# A helical minibinder against ribosomal protein uS8c

The target is uS8c, a protein of the small ribosomal subunit in the chloroplasts of seed plants. The site is a surface of strands and neighboring loops, which a 94-residue minibinder covers mainly with its third and fourth helices.

Target sequence: MDTIANLITSIRNAYIVDKKIVRVTATRTNENIGRILLQEGFIKSIREHKDGQKSFLIFTLKYRKKKEKRITLKRISKPGRKIYSDFPNMPKVLGGMGIAIVSTSRGIMTDREARQKKIGGEILCYVW

Starting binder sequence: DIEDMSEEEKEVLKKITRKAIKALKKMLKNGPGKKDLKKFKKITDKFKGRANFVRIMLNAVYEDLKEGMSEEEEKEDLKFAIDFAEEYLDKLNQ

Folding the sequences together gives this model.
């Protein structure tokens, strides 16, 4: 099962039914992506919740006023189709284009952070 | 990066982007047939150099549509791709 696909689907489904929270399995990947979403202002908060032996992450979504765009995520890399970029070609997001979430040798980070550190990586998803 | 592009480069990309949007809207309206996917792939491949991130995004959409998915997922991907391409076109027009 693709953890990133599950996260994206969970967020999309929550917005469709106007649900404020998203519950996903507490994996390192989900935690790191969630922290980027929080850092970049796409979600309101993150907390961990333990239910028996299982750990979950609870993301509190932002619902924007008026004609504000809802957060949209598109998975770029899949298990059978990995997409990489070196740092010179790393996407540069200007105004309404959003961010790329990148898996690098130094961890999961934004396209901007990867460019600053001059490292490339696997493009996991676009968020905008 | 758009601010680093020549006006000639921008005009080429505007034309390609308009073609991509048209192809995407056709697939949203009628569903993605094999002929439409082949045309869309050819358009996607024209994004190069400074527009490589557009190619990556649109190619990801192409691969998802080719692999197949639910009708709801198809519409969401196509709407996302259209919004993405339209915003890129707006940036090219300034």
């Amino acid at each position: 099962m693709d953890t990133i696909a599950n996260l994206i689907t969970s967020i999309r489904n929550a917005y469709i039914v106007d649900k404020k929270i998203v519950r996903v399995t507490a994996t390192r990947t989900n935690e790191n992506i969630g922290r980027i979403l929080l850092q970049e202002g796409f979600i309101k908060s993150i907390r961990e919740h333990k239910d028996g032996q299982k750990s979950f992450l609870i993301f509190t979504l932002k619902y924007r006023k008026k004609k504000e765009k809802r957060i949209t995520l598109k998975r770029i890399s899949k298990p059978g189709r990995k997409i990489y970029s070196d740092f010179p070609n790393m996407p540069k997001v200007l105004g309404g284009m959003g961010i790329a979430i990148v898996s690098t040798s130094r961890g999961i980070m934004t396209d901007r952070e990867a460019r600053q550190k001059k490292i490339g990586g696997e493009i996991l998803c676009y968020v905008w | 990066d758009i601010e680093d592009m020549s006006e000639e480069e921008k005009e080429v990309l505007k034309k390609i982007t308009r073609k991509a949007i048209k192809a995407l809207k056709k697939m949203l309206k009628n569903g993605p047939g094999k002929k439409d996917l082949k045309k869309f792939k050819k358009i996607t491949d024209k994004f190069k150099g400074r527009a490589n991130f557009v190619r990556i995004m649109l190619n990801a959409v192409y691969e998802d549509l080719k692999e197949g998915m639910s009708e709801e997922e198809e519409k969401e991907d196509l709407k996302f791709a259209i919004d993405f391409a339209e915003e890129y076109l707006d940036k090219l027009n300034q």

All structures here are computed, and each mutation's effect is inferred from the predicted interface rather than measured. Every mutant is made from the running best, initially the starting design, and compared with it.

## Helix 3 and the surface beneath it

The first mutation is D to L at position 64, where the binder's aspartate forms salt bridges with target K74, K78 and R81. The mutant is predicted to bind far more weakly, and it cannot be placed reliably on the target. Leucine is similar in size but uncharged, so the likely cost is leaving this basic cluster without its acidic partner.

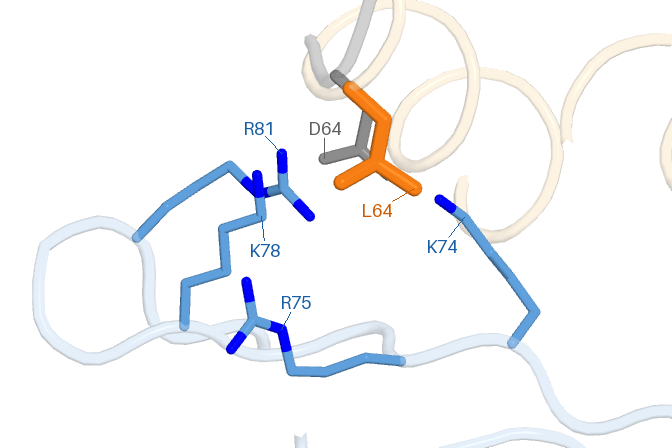
D to L at position 64, overlaid on the earlier design's pose, with the old side chain in gray, the new one in orange and target K74, R75, K78 and R81 in blue. Throughout, dashed lines are the polar contacts of just the one model drawn; the text goes by what most predictions agree on, which may be fewer bonds.

Binder M57 rests against target K74 and Y126. With M to W at position 57, predicted binding is about the same, and the running best stays. The tryptophan keeps those neighbors and also reaches target T72 and W128, so touching more of the target does not by itself improve a design.

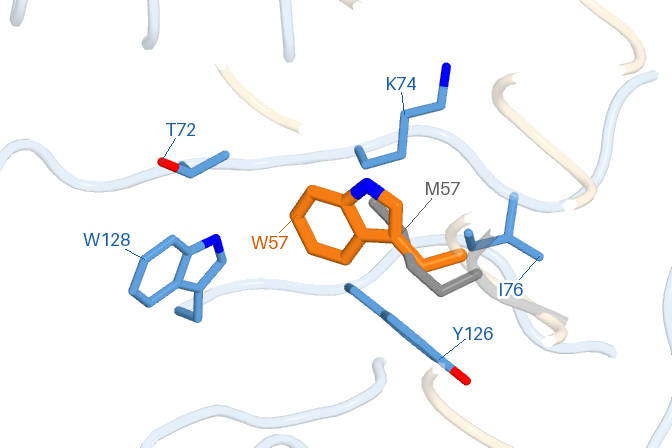
M to W at position 57, beside target T72, K74, Y126 and W128.

I to W at position 56 enlarges a binder side chain that lies on target I83. The calculation has no real preference, and isoleucine is retained. The ring touches target P91 as well as I83, and binder K91 picks up target G96. There appears to be room for bulk here, but little reward for it.

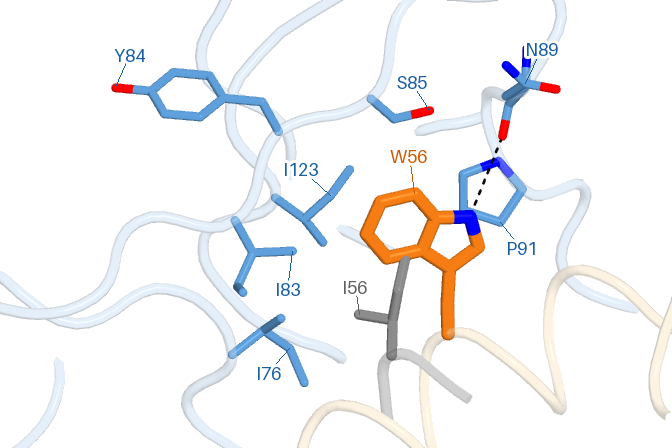
I to W at position 56, near target I83, N89 and P91.

D to A at position 64 trims the aspartate that pairs with target K74, K78 and R81 to a methyl group. This mutant is strongly disfavored by the calculation, and its binding mode is uncertain. Small and larger nonpolar replacements fare alike, which points to the missing carboxylate more than to crowding.

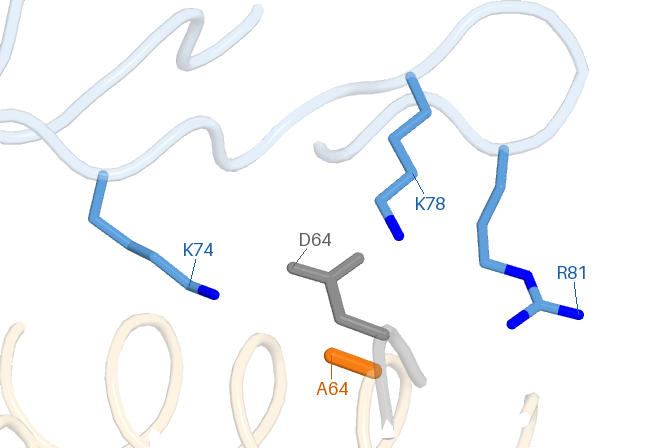
D to A at position 64, facing target K74, K78 and R81.

One helical turn away, binder A60 sits against target I76. Changing A to Q at position 60 gives a mutant predicted to bind much worse. No dependable complex emerges, but a plausible reason is that the helix runs too close to the target here to accommodate a long polar side chain.

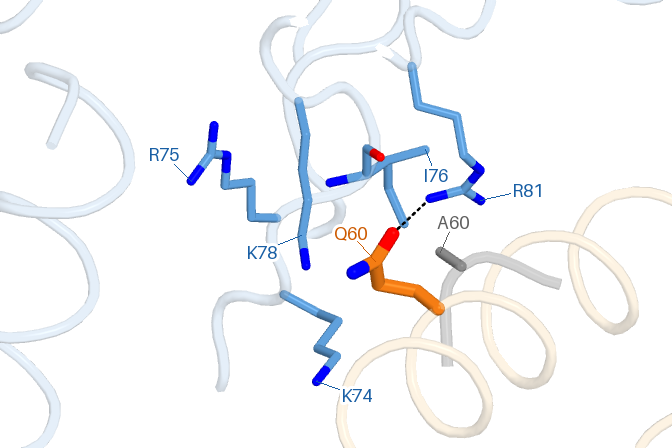
A to Q at position 60, among target K74, I76, K78 and R81.

## Along helix 4

E to I at position 76 removes the binder's salt bridge to target R12. The mutant is predicted to bind more tightly and becomes the running best. The new isoleucine only grazes target R12 and I16, so its contacts do not explain the gain. The original salt bridge may have contributed little, as is common for charge pairs exposed to water.

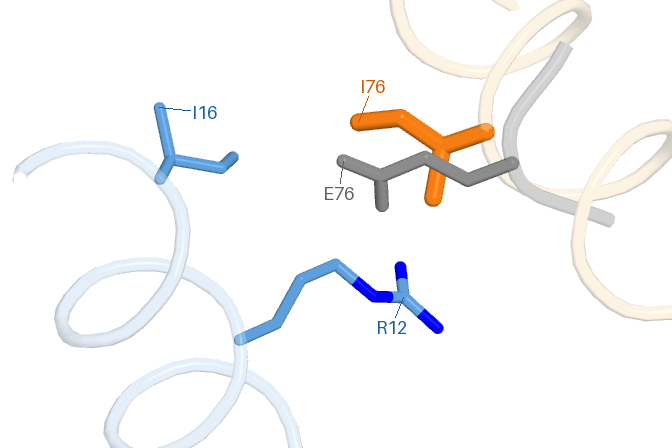
E to I at position 76, beside target R12 and I16.

In this running best, binder K91 leans on target M97. With K to L at position 91, the design is predicted to bind far more tightly, and the mutation is carried forward alongside binder I76. The leucine settles against target L94. A nonpolar side chain probably suits this hydrophobic stretch of loop better than lysine, whose charged tip is costly to shield from water.

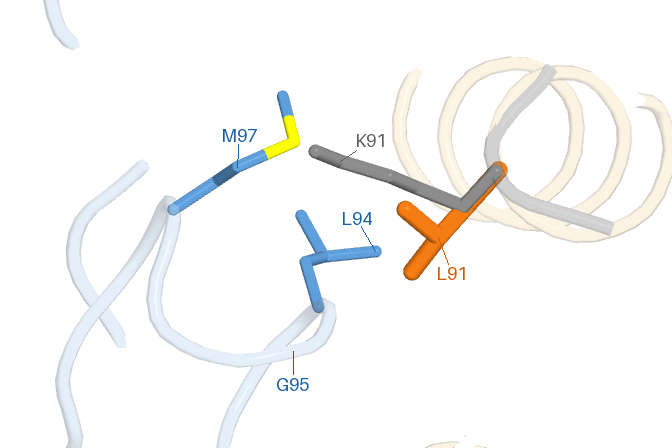
K to L at position 91, near target L94, G95 and M97.

Next comes D to Y at position 77, where the binder's aspartate is salt-bridged to target K74. The calculation disfavors it by a wide margin. Tyrosine still lies against that lysine but cannot balance its charge, suggesting that simple contact is a poor substitute for the ion pair.

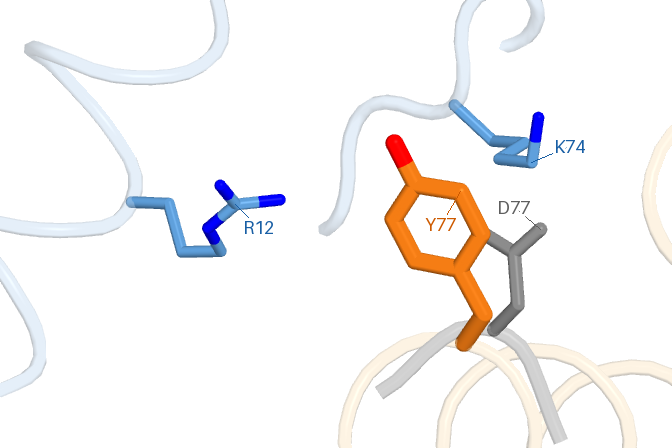
D to Y at position 77, with target R12 and K74.

## The target's P91 to M97 loop and its basic residues

I to be placed against this loop comes from F to I at position 53, where the binder's ring covers target P91, V93 and L94 and the residue shares a backbone hydrogen bond with target Y126. The mutant is predicted to bind worse. Isoleucine keeps the hydrogen bond and touches target P91, V93 and Y126, but no longer reaches L94, which may account for the loss.

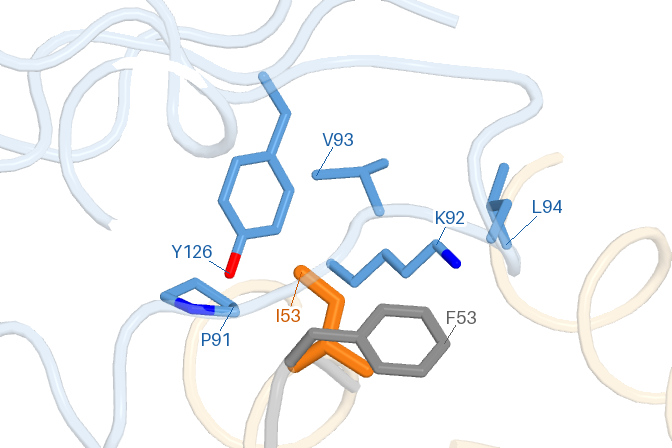
F to I at position 53, beside target P91, V93, L94 and Y126.

Binder I76 rests on target R12 in the running best, and I to D at position 76 puts a short acid in its place. Predicted binding is much weaker. The aspartate finds no lasting partner, despite the nearby arginine. Contacts also shift elsewhere: binder F53 loses its hydrogen bond to target Y126 and binder M57 leaves target W128, while binder N52 gains a hydrogen bond to the backbone of target N89. The mutation may alter how the whole binder sits.

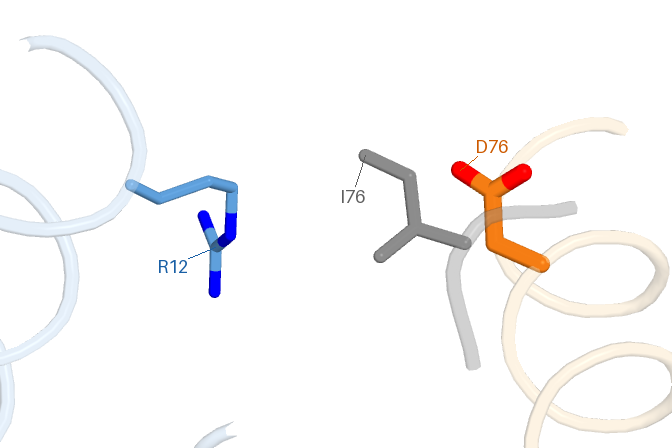
I to D at position 76, near target R12.

A to E at position 60 adds length and charge where the binder's methyl group meets target I76. This mutant is predicted to bind far worse. The glutamate keeps that contact and pairs with target R81, but binder D64 loses its own bridge to that arginine, and binder F53 and I56 lose contact with target P91 and Y126, respectively. Taken with the glutamine result, this suggests that a long side chain here disturbs the seating of helix 3.

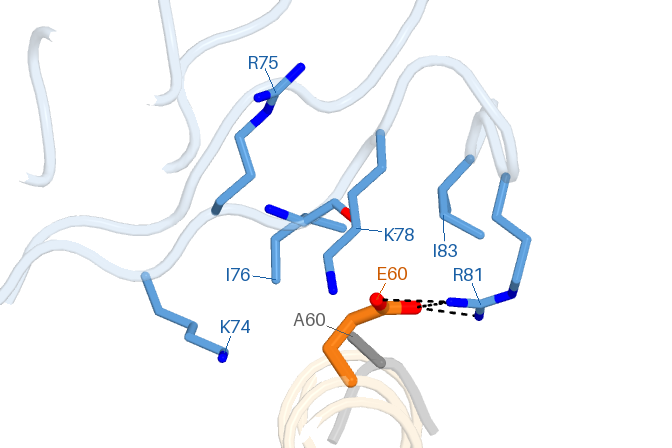
A to E at position 60, among target K74, I76, K78 and R81.

F to W at position 53 enlarges the binder ring that lies over target P91, V93 and L94. The change is disfavored by the calculation. Tryptophan preserves those contacts and the backbone hydrogen bond, while binder D1 gains a salt bridge to target K92 and binder A60 parts from target I76. The larger ring may nudge helix 3 away from the surface.

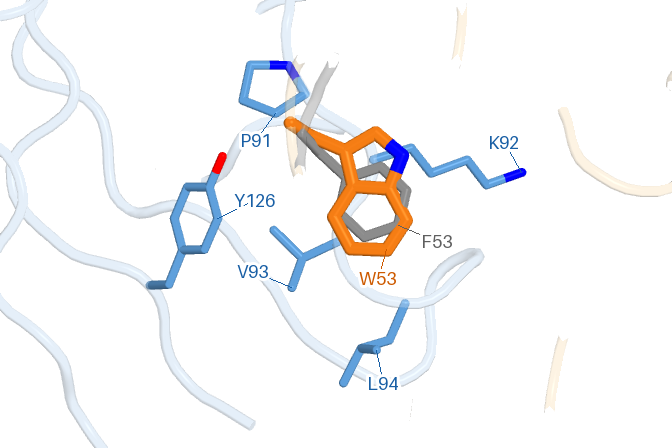
F to W at position 53, beside target P91, K92, V93 and L94.

D to K at position 77 reverses the charge of a binder residue paired with target K74. The resulting design is predicted to bind far more weakly, with no trustworthy placement on the target. Repulsion between the lysines is a likely factor, and both this mutant and the tyrosine mutant are consistent with a need for an acid here.

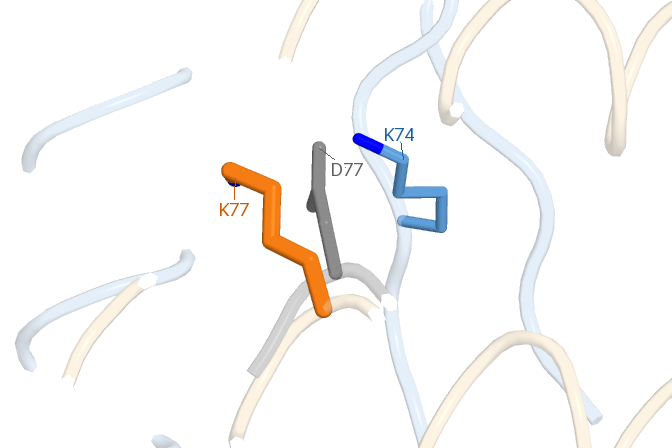
D to K at position 77, facing target K74.

With I to Y at position 76, an aromatic ring replaces the binder's branched side chain next to target R12. The calculation strongly disfavors the mutant. Tyrosine still touches the arginine, so the local contact does not explain the result. Farther off, binder D1 gains a salt bridge to target K92 and binder D83 loses its hydrogen bond to target W128, perhaps because the ring shifts helix 4.

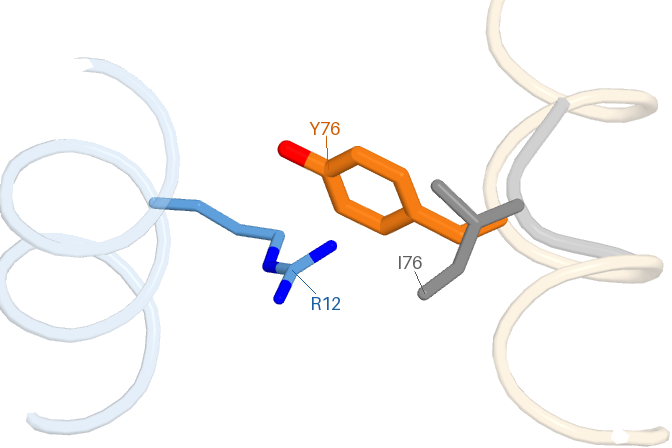
I to Y at position 76, next to target R12.

Binder L91 lies against target L94, and L to F at position 91 makes it larger while keeping it nonpolar. The mutant is predicted to bind worse. Phenylalanine touches target G95 as well as L94, and binder D1 and F53 both gain contact with target K92. These additions do not account for the loss, though a rigid, flat ring may fit the loop less well than leucine.

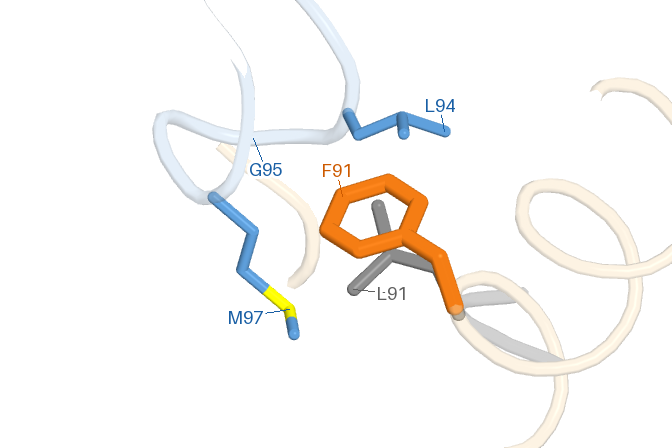
L to F at position 91, near target L94, G95 and M97.

F to D at position 53 puts a small acid in place of the binder ring covering target P91, V93 and L94. This mutant is predicted to bind better and becomes the running best. The aspartate touches target K92, V93 and Y126, keeps the backbone hydrogen bond to Y126 and adds a hydrogen bond to the backbone of target L94. Binder N52 also gains one to the backbone of target N89. The likely advantage is that aspartate can accept a hydrogen bond from the loop's main chain, which the side chains of phenylalanine, isoleucine and tryptophan cannot readily do.

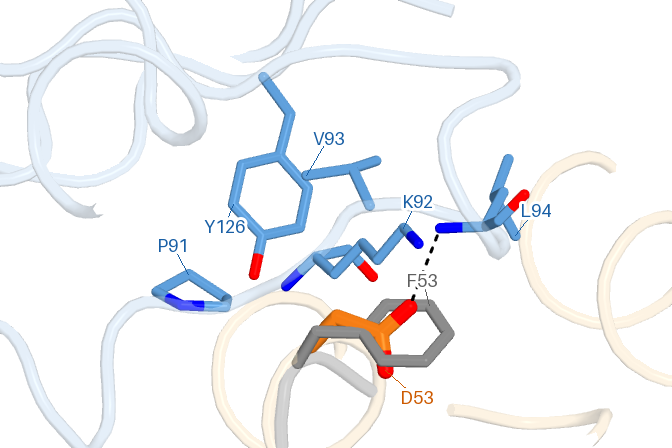
F to D at position 53, beside target K92, V93, L94 and Y126.

## The interface as a whole

The best design combines E to I at position 76, K to L at position 91 and F to D at position 53. It is predicted to bind far more tightly than the starting design, and its interface is modelled with confidence.

Final binder sequence: DIEDMSEEEKEVLKKITRKAIKALKKMLKNGPGKKDLKKFKKITDKFKGRANDVRIMLNAVYEDLKEGMSEEEEKIDLKFAIDFAEEYLDLLNQ

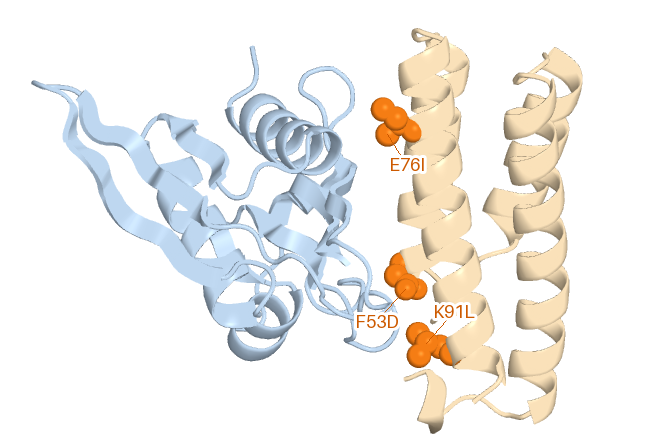
The final complex, with the target in pale blue, the binder in pale orange and the side chains that differ from the start as orange spheres.

The predictions favor a binder that meets the target's basic cluster with acids: D64 against target K74, K78 and R81, and D77 against target K74. Nearby, they favor a small residue, alanine, at binder position 60. Along the target's P91 to M97 loop, they prefer aspartate at position 53 to engage the backbone and leucine at position 91 to meet target L94 and M97. Isoleucine is the best residue tried at binder position 76, although it makes no steady contact in the final complex. Binder F80 and F84 cover target W128 in the model, but their contribution is untested.

The calculation argues against removing the acids at positions 64 and 77, putting long polar side chains at 60, using aspartate or tyrosine at 76, and using lysine or phenylalanine at 91. Tryptophan brings no predicted benefit at 56 or 57 and is disfavored at 53. Across this site, the predictions reward a match in charge, size and hydrogen bonding more than added bulk.